# A minibinder for an SMI1/KNR4 family protein, mutation by mutation

The target, an SMI1/KNR4 family protein from Pirellulaceae (possibly a single domain of it): MNLNAIRNVLDQLDAEYAMGLGDCDPKTAASLSAMGLPSDLNDLFTRHWPQTPGRGHAGPFRLRSTAQLVSPLNTDDLVPRGLFSFAYAGNGDTVALELGISGYPTLIFDHCNWGDELDDLRSIAVGLTLTLPDFFHRAANDPDMPGDYWEIRHALDAHG

The starting binder, 63 residues long: MKEEEFKKRLEEYLKEKEPLINKIIDEIVEKGKKNGKLAEQDIIQLEAIVGDVEMMIEEYLKN

Here is the predicted structure of the unmutated complex.
């Protein structure tokens, strides 16, 4: 997949937030590569992604820095289940993508339902109905983008 | 920005974040004793607070 639309949005955001957009250090790159992500995502996260912790932004969401992508949440819980977290809401809701589905569709988990026993993660998630490129496009262009699990769920219910 | 404006903005920011900080403290007390470490999610949220404060400091120091 060509992720250049995402890179363009990130360039705009880096001008505003000083996210440290760029290459990660070699140790972090090796750790991320060991997770077995698709090459397009791996290139994005190691070469053109926020590197400064706490500075990543996309609309109402915060972006995990590349170092924060290499974490037990991803390595132990999500990636083995075909999911990968790249962002989070201000209230702590986890934003993730589907690794095995074209376009990397995005979904969000309620921070109150996150537990140690992860038998069926998708049962506690709601889909944003956005591919990963569309997530970034909306984040850059829609100031009314819903910004957490319940806002998204209410927005989806209102549209039927 | 002036010193008084910086202090006011930082105080208002920390007041806004107080519920989140208190939630993190409660989780450290409840879960940290059991597990002996901070939850990853709590660490990431603390780093976001630090990032926001850094931006305010940078803005203050520009002037």
């Amino acid at each position: 997949m060509n992720l250049n639309a995402i890179r363009n949005v990130l360039d705009q955001l880096d001008a505003e937030y000083a996210m440290g957009l760029g290459d990660c250090d070699p140790k972090t790159a090796a750790s991320l590569s060991a997770m077995g992500l698709p090459s397009d995502l791996n290139d994005l996260f190691t070469r053109h992604w926020p590197q400064t912790p706490g500075r990543g932004h996309a609309g109402p969401f915060r972006l995990r820095s590349t170092a924060q992508l290499v974490s037990p949440l991803n390595t132990d819980d999500l990636v083995p289940r075909g999911l990968f977290s790249f962002a989070y809401a201000g209230n702590g809701d986890t934003v993730a993508l589907e690794l095995g589905i074209s376009g990397y569709p995005t979904l969000i988990f309620d921070h109150c339902n996150w537990g140690d026993e992860l038998d069926d993660l998708r049962s506690i998630a709601v889909g944003l109905t956005l591919t990963l490129p569309d997530f970034f496009h909306r984040a850059a262009n829609d100031p009314d983008m819903p910004g957490d699990y319940w806002e998204i769920r209410h927005a989806l219910d209102a549209h039927g | 920005m002036k010193e008084e404006e910086f202090k006011k903005r930082l105080e208002e920011y920390l007041k806004e974040k107080e519920p989140l900080i208190n939630k993190i403290i409660d989780e450290i007390v409840e879960k940290g004793k059991k597990n002996g470490k901070l939850a990853e999610q709590d660490i990431i949220q603390l780093e976001a607070i630090v990032g926001d404060v850094e931006m305010m400091i940078e803005e203050y120091l520009k002037n």

The binder's second helix lay across a site built from target helices, strands and loops. Toward one end, its Glu40 met the target's Arg64, Ser71 and Leu73. In the middle, its Ile44 rested on the target's Tyr88. Farther along, its Asp52 paired with the target's Arg62, and its Glu54 and Glu58 with the target's Arg55.

All structures and binding effects described here were computed, and none was measured. Each variant was built on and compared with the reference, the best design up to that point.

## I44L

The binder's Ile44 packed against the target's Tyr88. I44L was predicted to improve binding, and the variant became the reference.

Leu44 reached the target's Arg64 and Gln68 as well as Tyr88, to which its backbone also hydrogen-bonded. The binder's Gln45 gained a hydrogen bond to the backbone of target Gly90. Leucine branches one carbon farther from the backbone than isoleucine, which probably let the same volume fit this patch better.

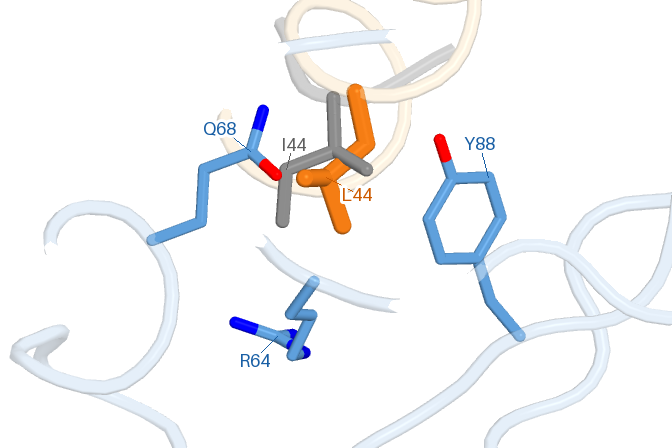
I44L beside target Arg64, Gln68 and Tyr88, with the old side chain gray, the new one orange and target residues blue. Each close-up shows one of several predicted models, with close polar atoms joined by dashes; the text counts only contacts that most of the models share.

## K37I + L44K + Q45I

In the binder, Lys37 had no steady target contact, Leu44 sat against target Arg64, Gln68 and Tyr88, and Gln45 bonded to target Gly90. Together these mutations yielded a far looser binder in the prediction, and the reference stood.

No reliable pose emerged. A lysine beside the target's positively charged Arg64 was a plausible cause, but its effect could not be separated from the others.

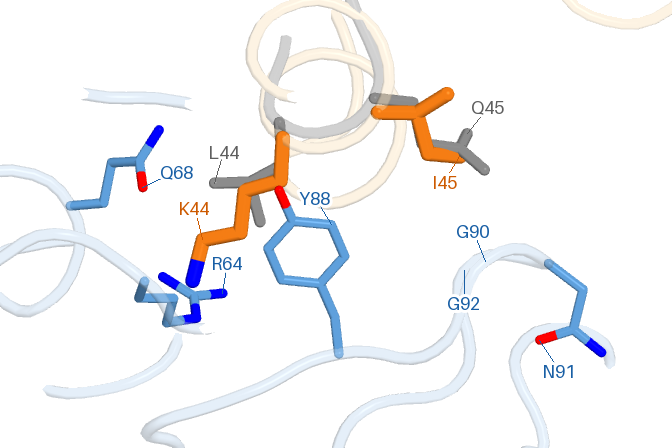
L44K and Q45I, overlaid on the reference pose, near target Arg64, Gln68, Tyr88 and Gly90.

## L44F

This variant changed only Leu44, the binder's contact with target Arg64, Gln68 and Tyr88. My read on L44F was a large loss in predicted affinity, so leucine stayed.

Phe44 touched the same residues and kept the backbone hydrogen bond, so the contacts did not explain the loss. A broad, rigid ring may have suited the space less well.

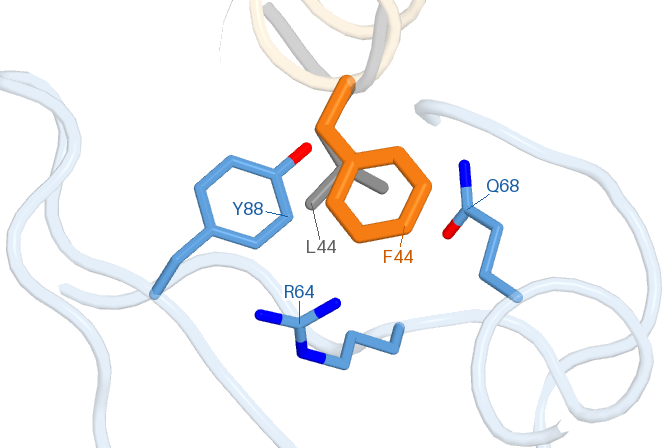
L44F among target Arg64, Gln68 and Tyr88.

## E40Q

The binder's Glu40 formed a salt bridge with target Arg64 and hydrogen bonds to target Ser71 and the Leu73 backbone. E40Q was predicted to weaken binding greatly and was not kept.

The variant could not be placed on the target with confidence. Glutamine has nearly the shape of glutamate but no charge, which suggested that this polar cluster depended on the carboxylate.

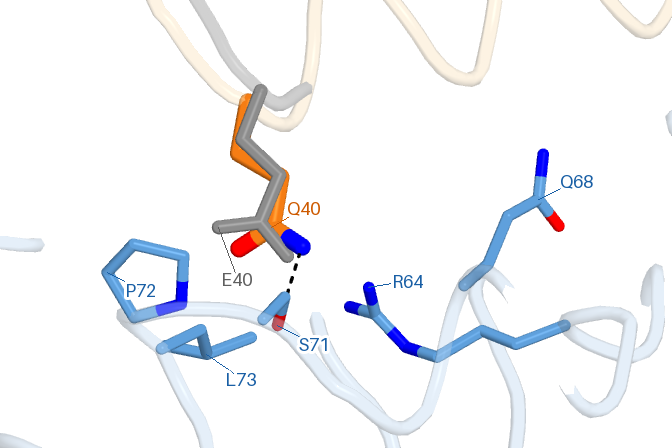
E40Q near target Arg64, Ser71 and Leu73.

## Q45V

The binder's Gln45 hydrogen-bonded to the backbone of target Gly90. Q45V yielded a tighter binder in the model and became the reference.

Val45 only grazed the target stretch from Tyr88 to Gly92. Elsewhere, binder Ala48 settled against target Arg62 and Tyr88, and binder Lys23 bonded to target His111. The binder's Gln41 lost a hydrogen bond to target Gly92, and its Glu47 left target Pro53. The shorter side chain may have let the helix seat better.

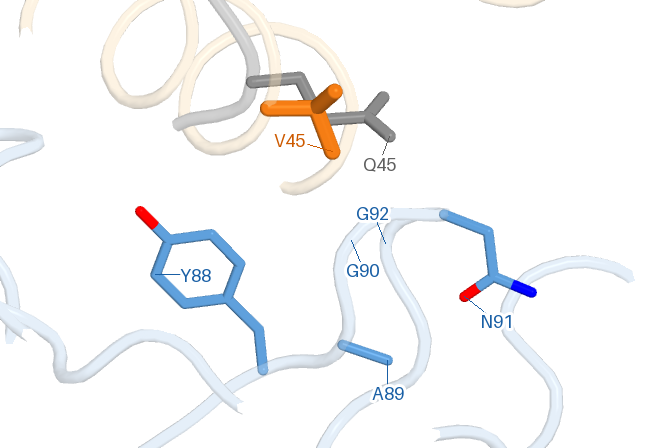
Q45V beside the target stretch from Tyr88 to Gly92.

## K23R

Lys23, on the binder's first helix, hydrogen-bonded to target His111. I read K23R as making no real difference to predicted affinity, and the reference was unchanged.

Arg23 kept that bond, packed against His111 and added a hydrogen bond to the backbone of target Asn91. Such polar contacts may have gained little over contacts with water.

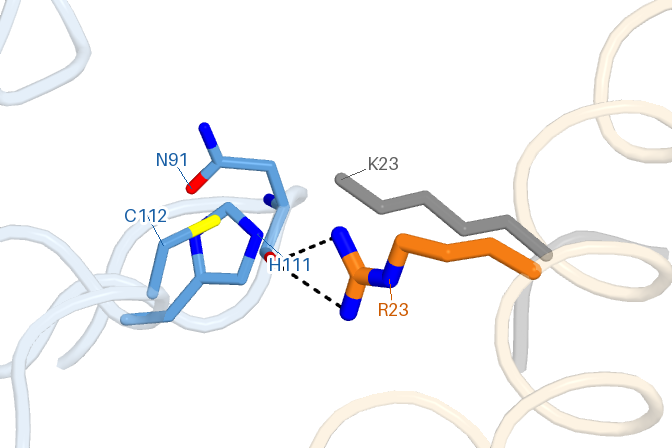
K23R near target Asn91, His111 and Cys112.

## E40D + L44W + A48Y

The binder's Glu40 held target Arg64, Ser71 and Leu73, its Leu44 lay on target Arg64, Gln68 and Tyr88, and its Ala48 met target Arg62 and Tyr88. The combination was predicted to weaken binding severely and was dropped.

No trustworthy pose remained. Aspartate shortened the acid's reach while two large rings arrived on successive helical turns, and any of these could have disrupted the fit.

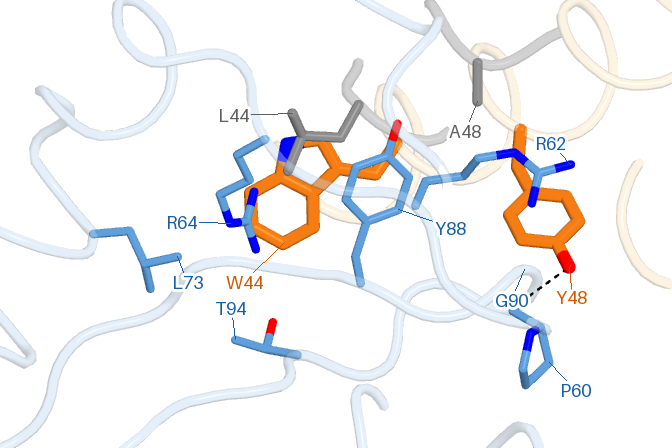
L44W and A48Y near target Arg62, Arg64, Leu73 and Tyr88.

## G36P + Q41M + M55F

The binder's Gly36 made no steady contact, its Gln41 brushed target Leu73, Gly92, Thr94 and Trp114, and its Met55 packed on target Tyr17 and Arg55. These mutations yielded a tighter predicted binder, and all three were carried forward.

Met41 packed against target Leu73, His111 and Trp114, and Phe55 added target Ala18 to its position's earlier partners. Pro36 made no lasting contact. The binder's Leu38 also reached target Trp114, its Lys37 paired with target Asp77, and its Glu27 replaced Lys23 as the partner of target His111. The salt bridge from binder Glu54 to target Arg55 disappeared. More nonpolar packing at both ends of the helix probably helped, although no mutation could be credited individually.

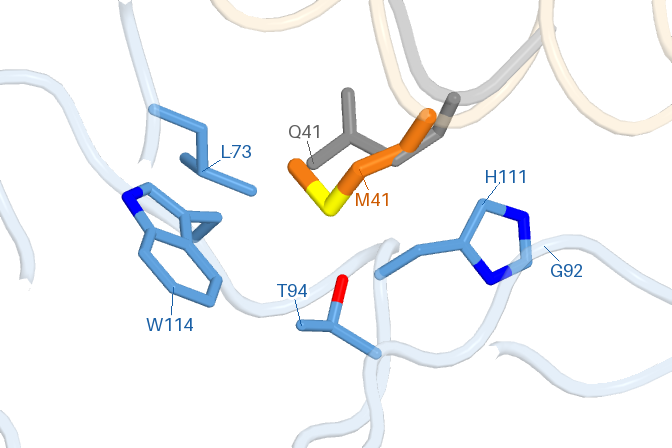
Q41M near target Leu73, His111 and Trp114.

## L38I + V45E + E58A

The binder's Leu38 touched target Trp114, its Val45 now rested on target Asn91, and its Glu58 paired with target Arg55. My read was a steep fall in predicted affinity, so the reference stayed.

Ile38 and Ala58 had no steady partners, while Glu45 packed on target Asn91 and Gly92 and bonded to the Gly92 backbone. Binder Met41 also lost target Leu73, and binder Ala48 lost target Tyr88. The lost packing and salt bridge probably outweighed the new bond.

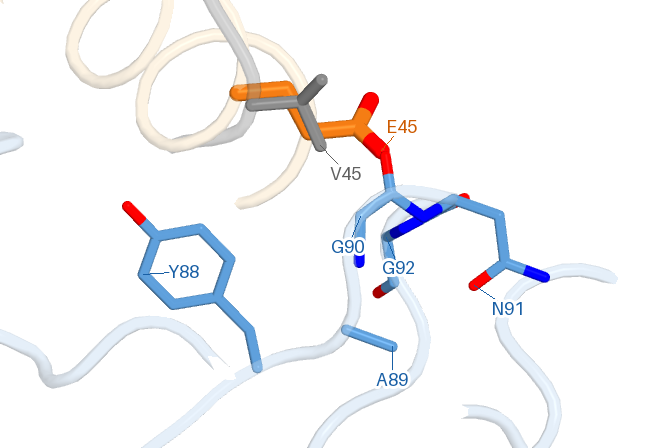
V45E beside target Tyr88, Asn91 and Gly92.

## L20E + K37A + M41I

The binder's Leu20 skimmed target Gly90, its Lys37 met target Pro72 and Asp77, and its Met41 lay against target Leu73, His111 and Trp114. This set was predicted to weaken binding and was set aside.

Glu20 stayed marginal, Ala37 lost both partners, and Ile41 packed only on target Gly92. Binder Leu38 also left target Trp114. The shorter side chains seemed unable to cover this end of the site, though their separate costs were unknown.

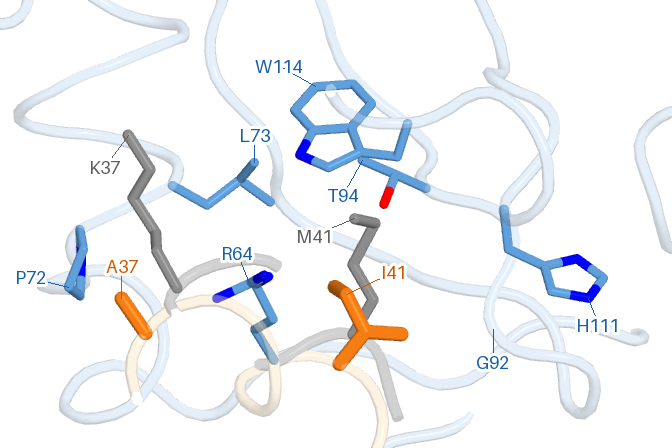
M41I and K37A near target Pro72, Leu73, Gly92, His111 and Trp114.

## K37R + M41I + L44W

The binder's Lys37 contacted target Pro72 and Asp77, its Met41 target Leu73, His111 and Trp114, and its Leu44 target Arg64, Gln68 and Tyr88. The variant was a much looser binder in the model and was not adopted.

Arg37 added a salt bridge to target Asp76, and Trp44 added contact with target Ser71. Ile41 touched target Leu73 and Gly92 but again missed His111 and Trp114. Given the L44F result, a ring at position 44 was a reasonable suspect, along with the shorter reach at 41.

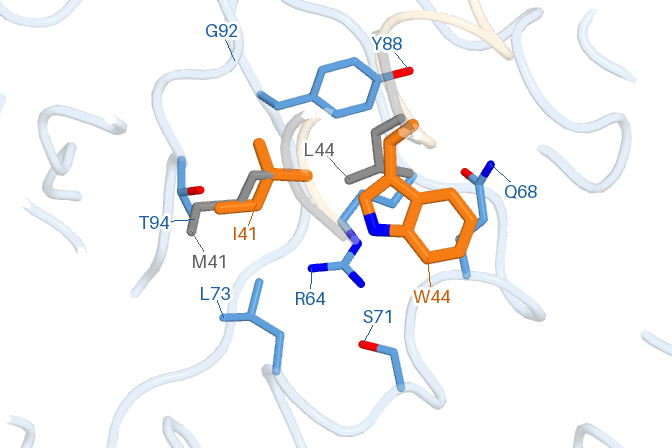
L44W and M41I near target Arg64, Gln68, Ser71, Leu73 and Tyr88.

## E27L + L38M + A48E

The binder's Glu27 bonded to target His111, its Leu38 packed on target Trp114, and its Ala48 sat against target Arg62 and Tyr88. I read this combination as a major loss in predicted affinity, which left the reference in place.

The pose was too uncertain to interpret. Glutamate might have been too large for position 48 despite the nearby arginine, but the other mutations could also have contributed.

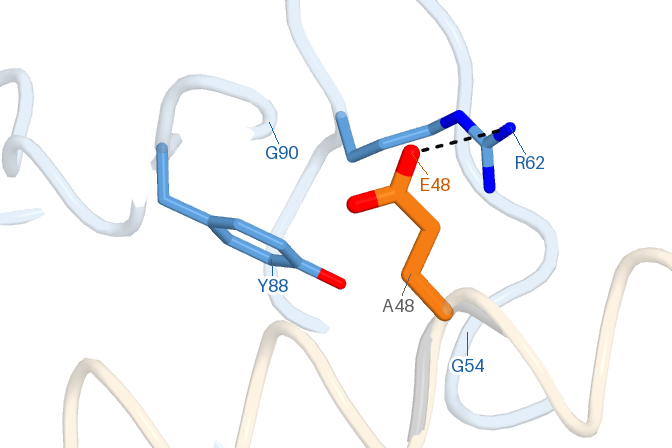
A48E near target Arg62, Tyr88 and Gly90.

## A48S

Here only the binder's Ala48, lying against target Arg62 and Tyr88, changed. A48S was predicted to leave binding about as it was, and alanine was retained.

Ser48 kept both contacts and made a backbone hydrogen bond to Arg62, probably fitting because it was nearly as small. The links from binder Glu27 to target His111 and binder Val45 to target Asn91 vanished, suggesting that neither was essential.

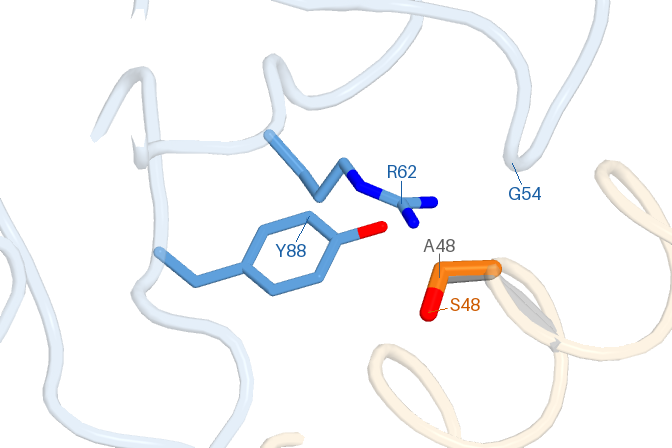
A48S beside target Gly54, Arg62 and Tyr88.

## E58W

The binder's Glu58 formed a salt bridge with target Arg55. E58W yielded a looser predicted binder and was not carried forward.

Trp58 found no steady partner, and binder Phe55 lost its packing on target Tyr17. Binder Asp52 picked up a salt bridge to Arg55, but that apparently did not compensate.

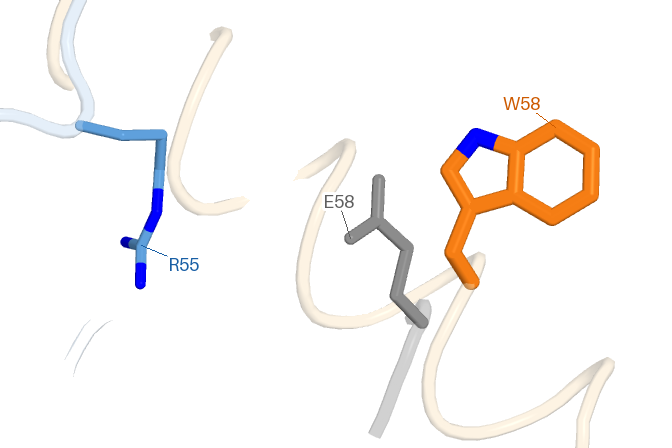
E58W near target Arg55.

## D52Q

The binder's Asp52 paired with target Arg62. My read on D52Q was a loss in predicted affinity, so aspartate stayed.

Gln52 made only glancing contact with target Gly54 and His57. The missing charge pair was the likeliest cause, since the other contacts lost, from binder Glu27 and Val45, had also disappeared with A48S at no clear cost.

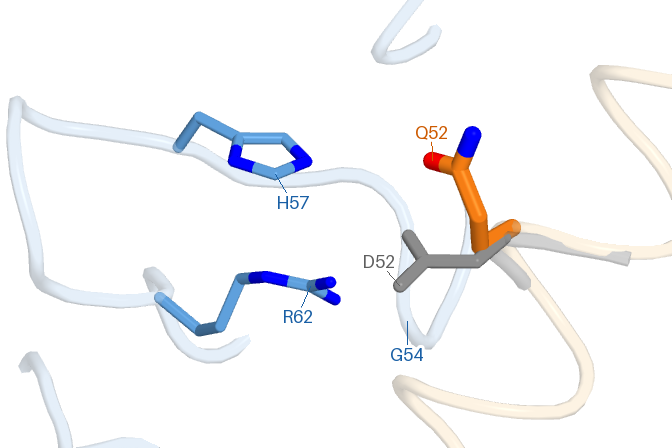
D52Q near target Gly54, His57 and Arg62.

## E40Q on the updated reference

The binder's Glu40 still engaged target Arg64, Ser71 and Leu73. E40Q was again predicted to weaken binding greatly, and glutamate remained.

As before, no dependable pose was found. The packing gained in the meantime apparently could not substitute for this charge.

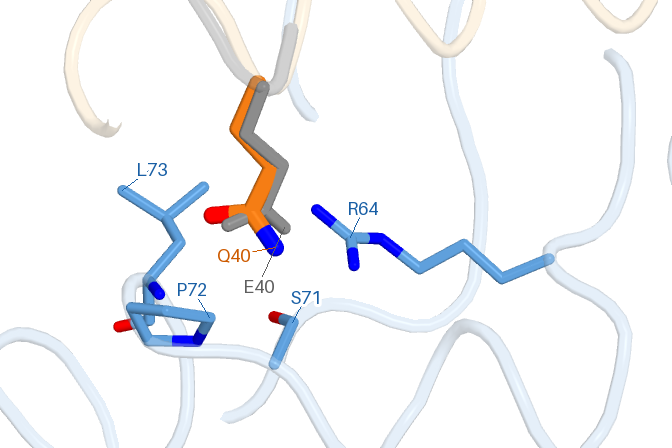
E40Q, overlaid on the reference pose, near target Arg64, Ser71, Pro72 and Leu73.

## I24V

Ile24, on the binder's first helix, made slight contact with target Asn91. I24V yielded a binder predicted to be equivalent to the reference, which was kept.

Val24 had no steady target contact, so the methyl group it lacked had probably contributed little.

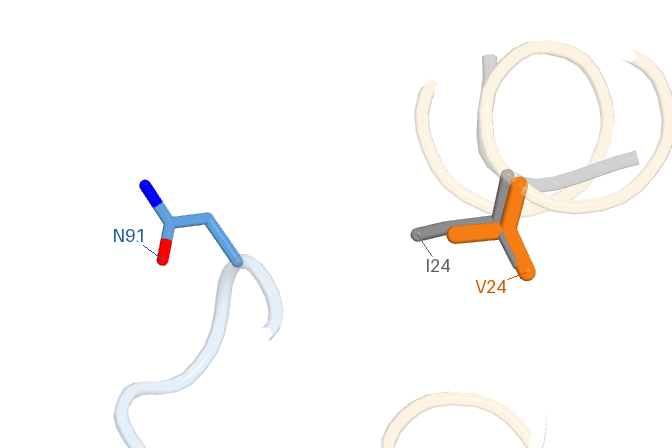
I24V near target Asn91.

## The overall best design

The best design carried G36P + Q41M + I44L + Q45V + M55F. It was predicted to bind far better than the starting binder, with a confidently modelled interface.

Its sequence: MKEEEFKKRLEEYLKEKEPLINKIIDEIVEKGKKNPKLAEMDILVLEAIVGDVEFMIEEYLKN

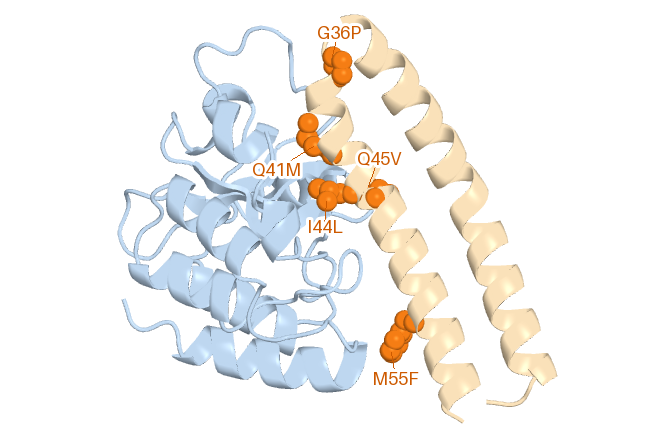
The final complex, with the target pale blue, the binder pale orange and side chains that differ from the start as orange spheres.

## What this target wants from a binder

The predictions favored a helix with acids facing the target's arginines. Binder Glu40, at target Arg64, Ser71 and Leu73, was the most sensitive of these. Binder Asp52 at target Arg62 and binder Glu58 at target Arg55 also mattered.

In the middle, they favored leucine at binder position 44 against target Arg64, Gln68 and Tyr88, valine over glutamine at 45, and a small residue, alanine or serine, at 48. At the ends, the best design placed Met41 and Leu38 by target Trp114, Lys37 by target Asp77, and Phe55 by target Tyr17, although these were tested only in combinations. Conservative changes at binder positions 23 and 24 made little difference.

The predictions argued against neutralizing the acids at 40, 52 or 58, or placing an aromatic ring at 44. Less directly, they disfavored isoleucine at 41 and large side chains at 48, even though some disfavored variants gained new contacts.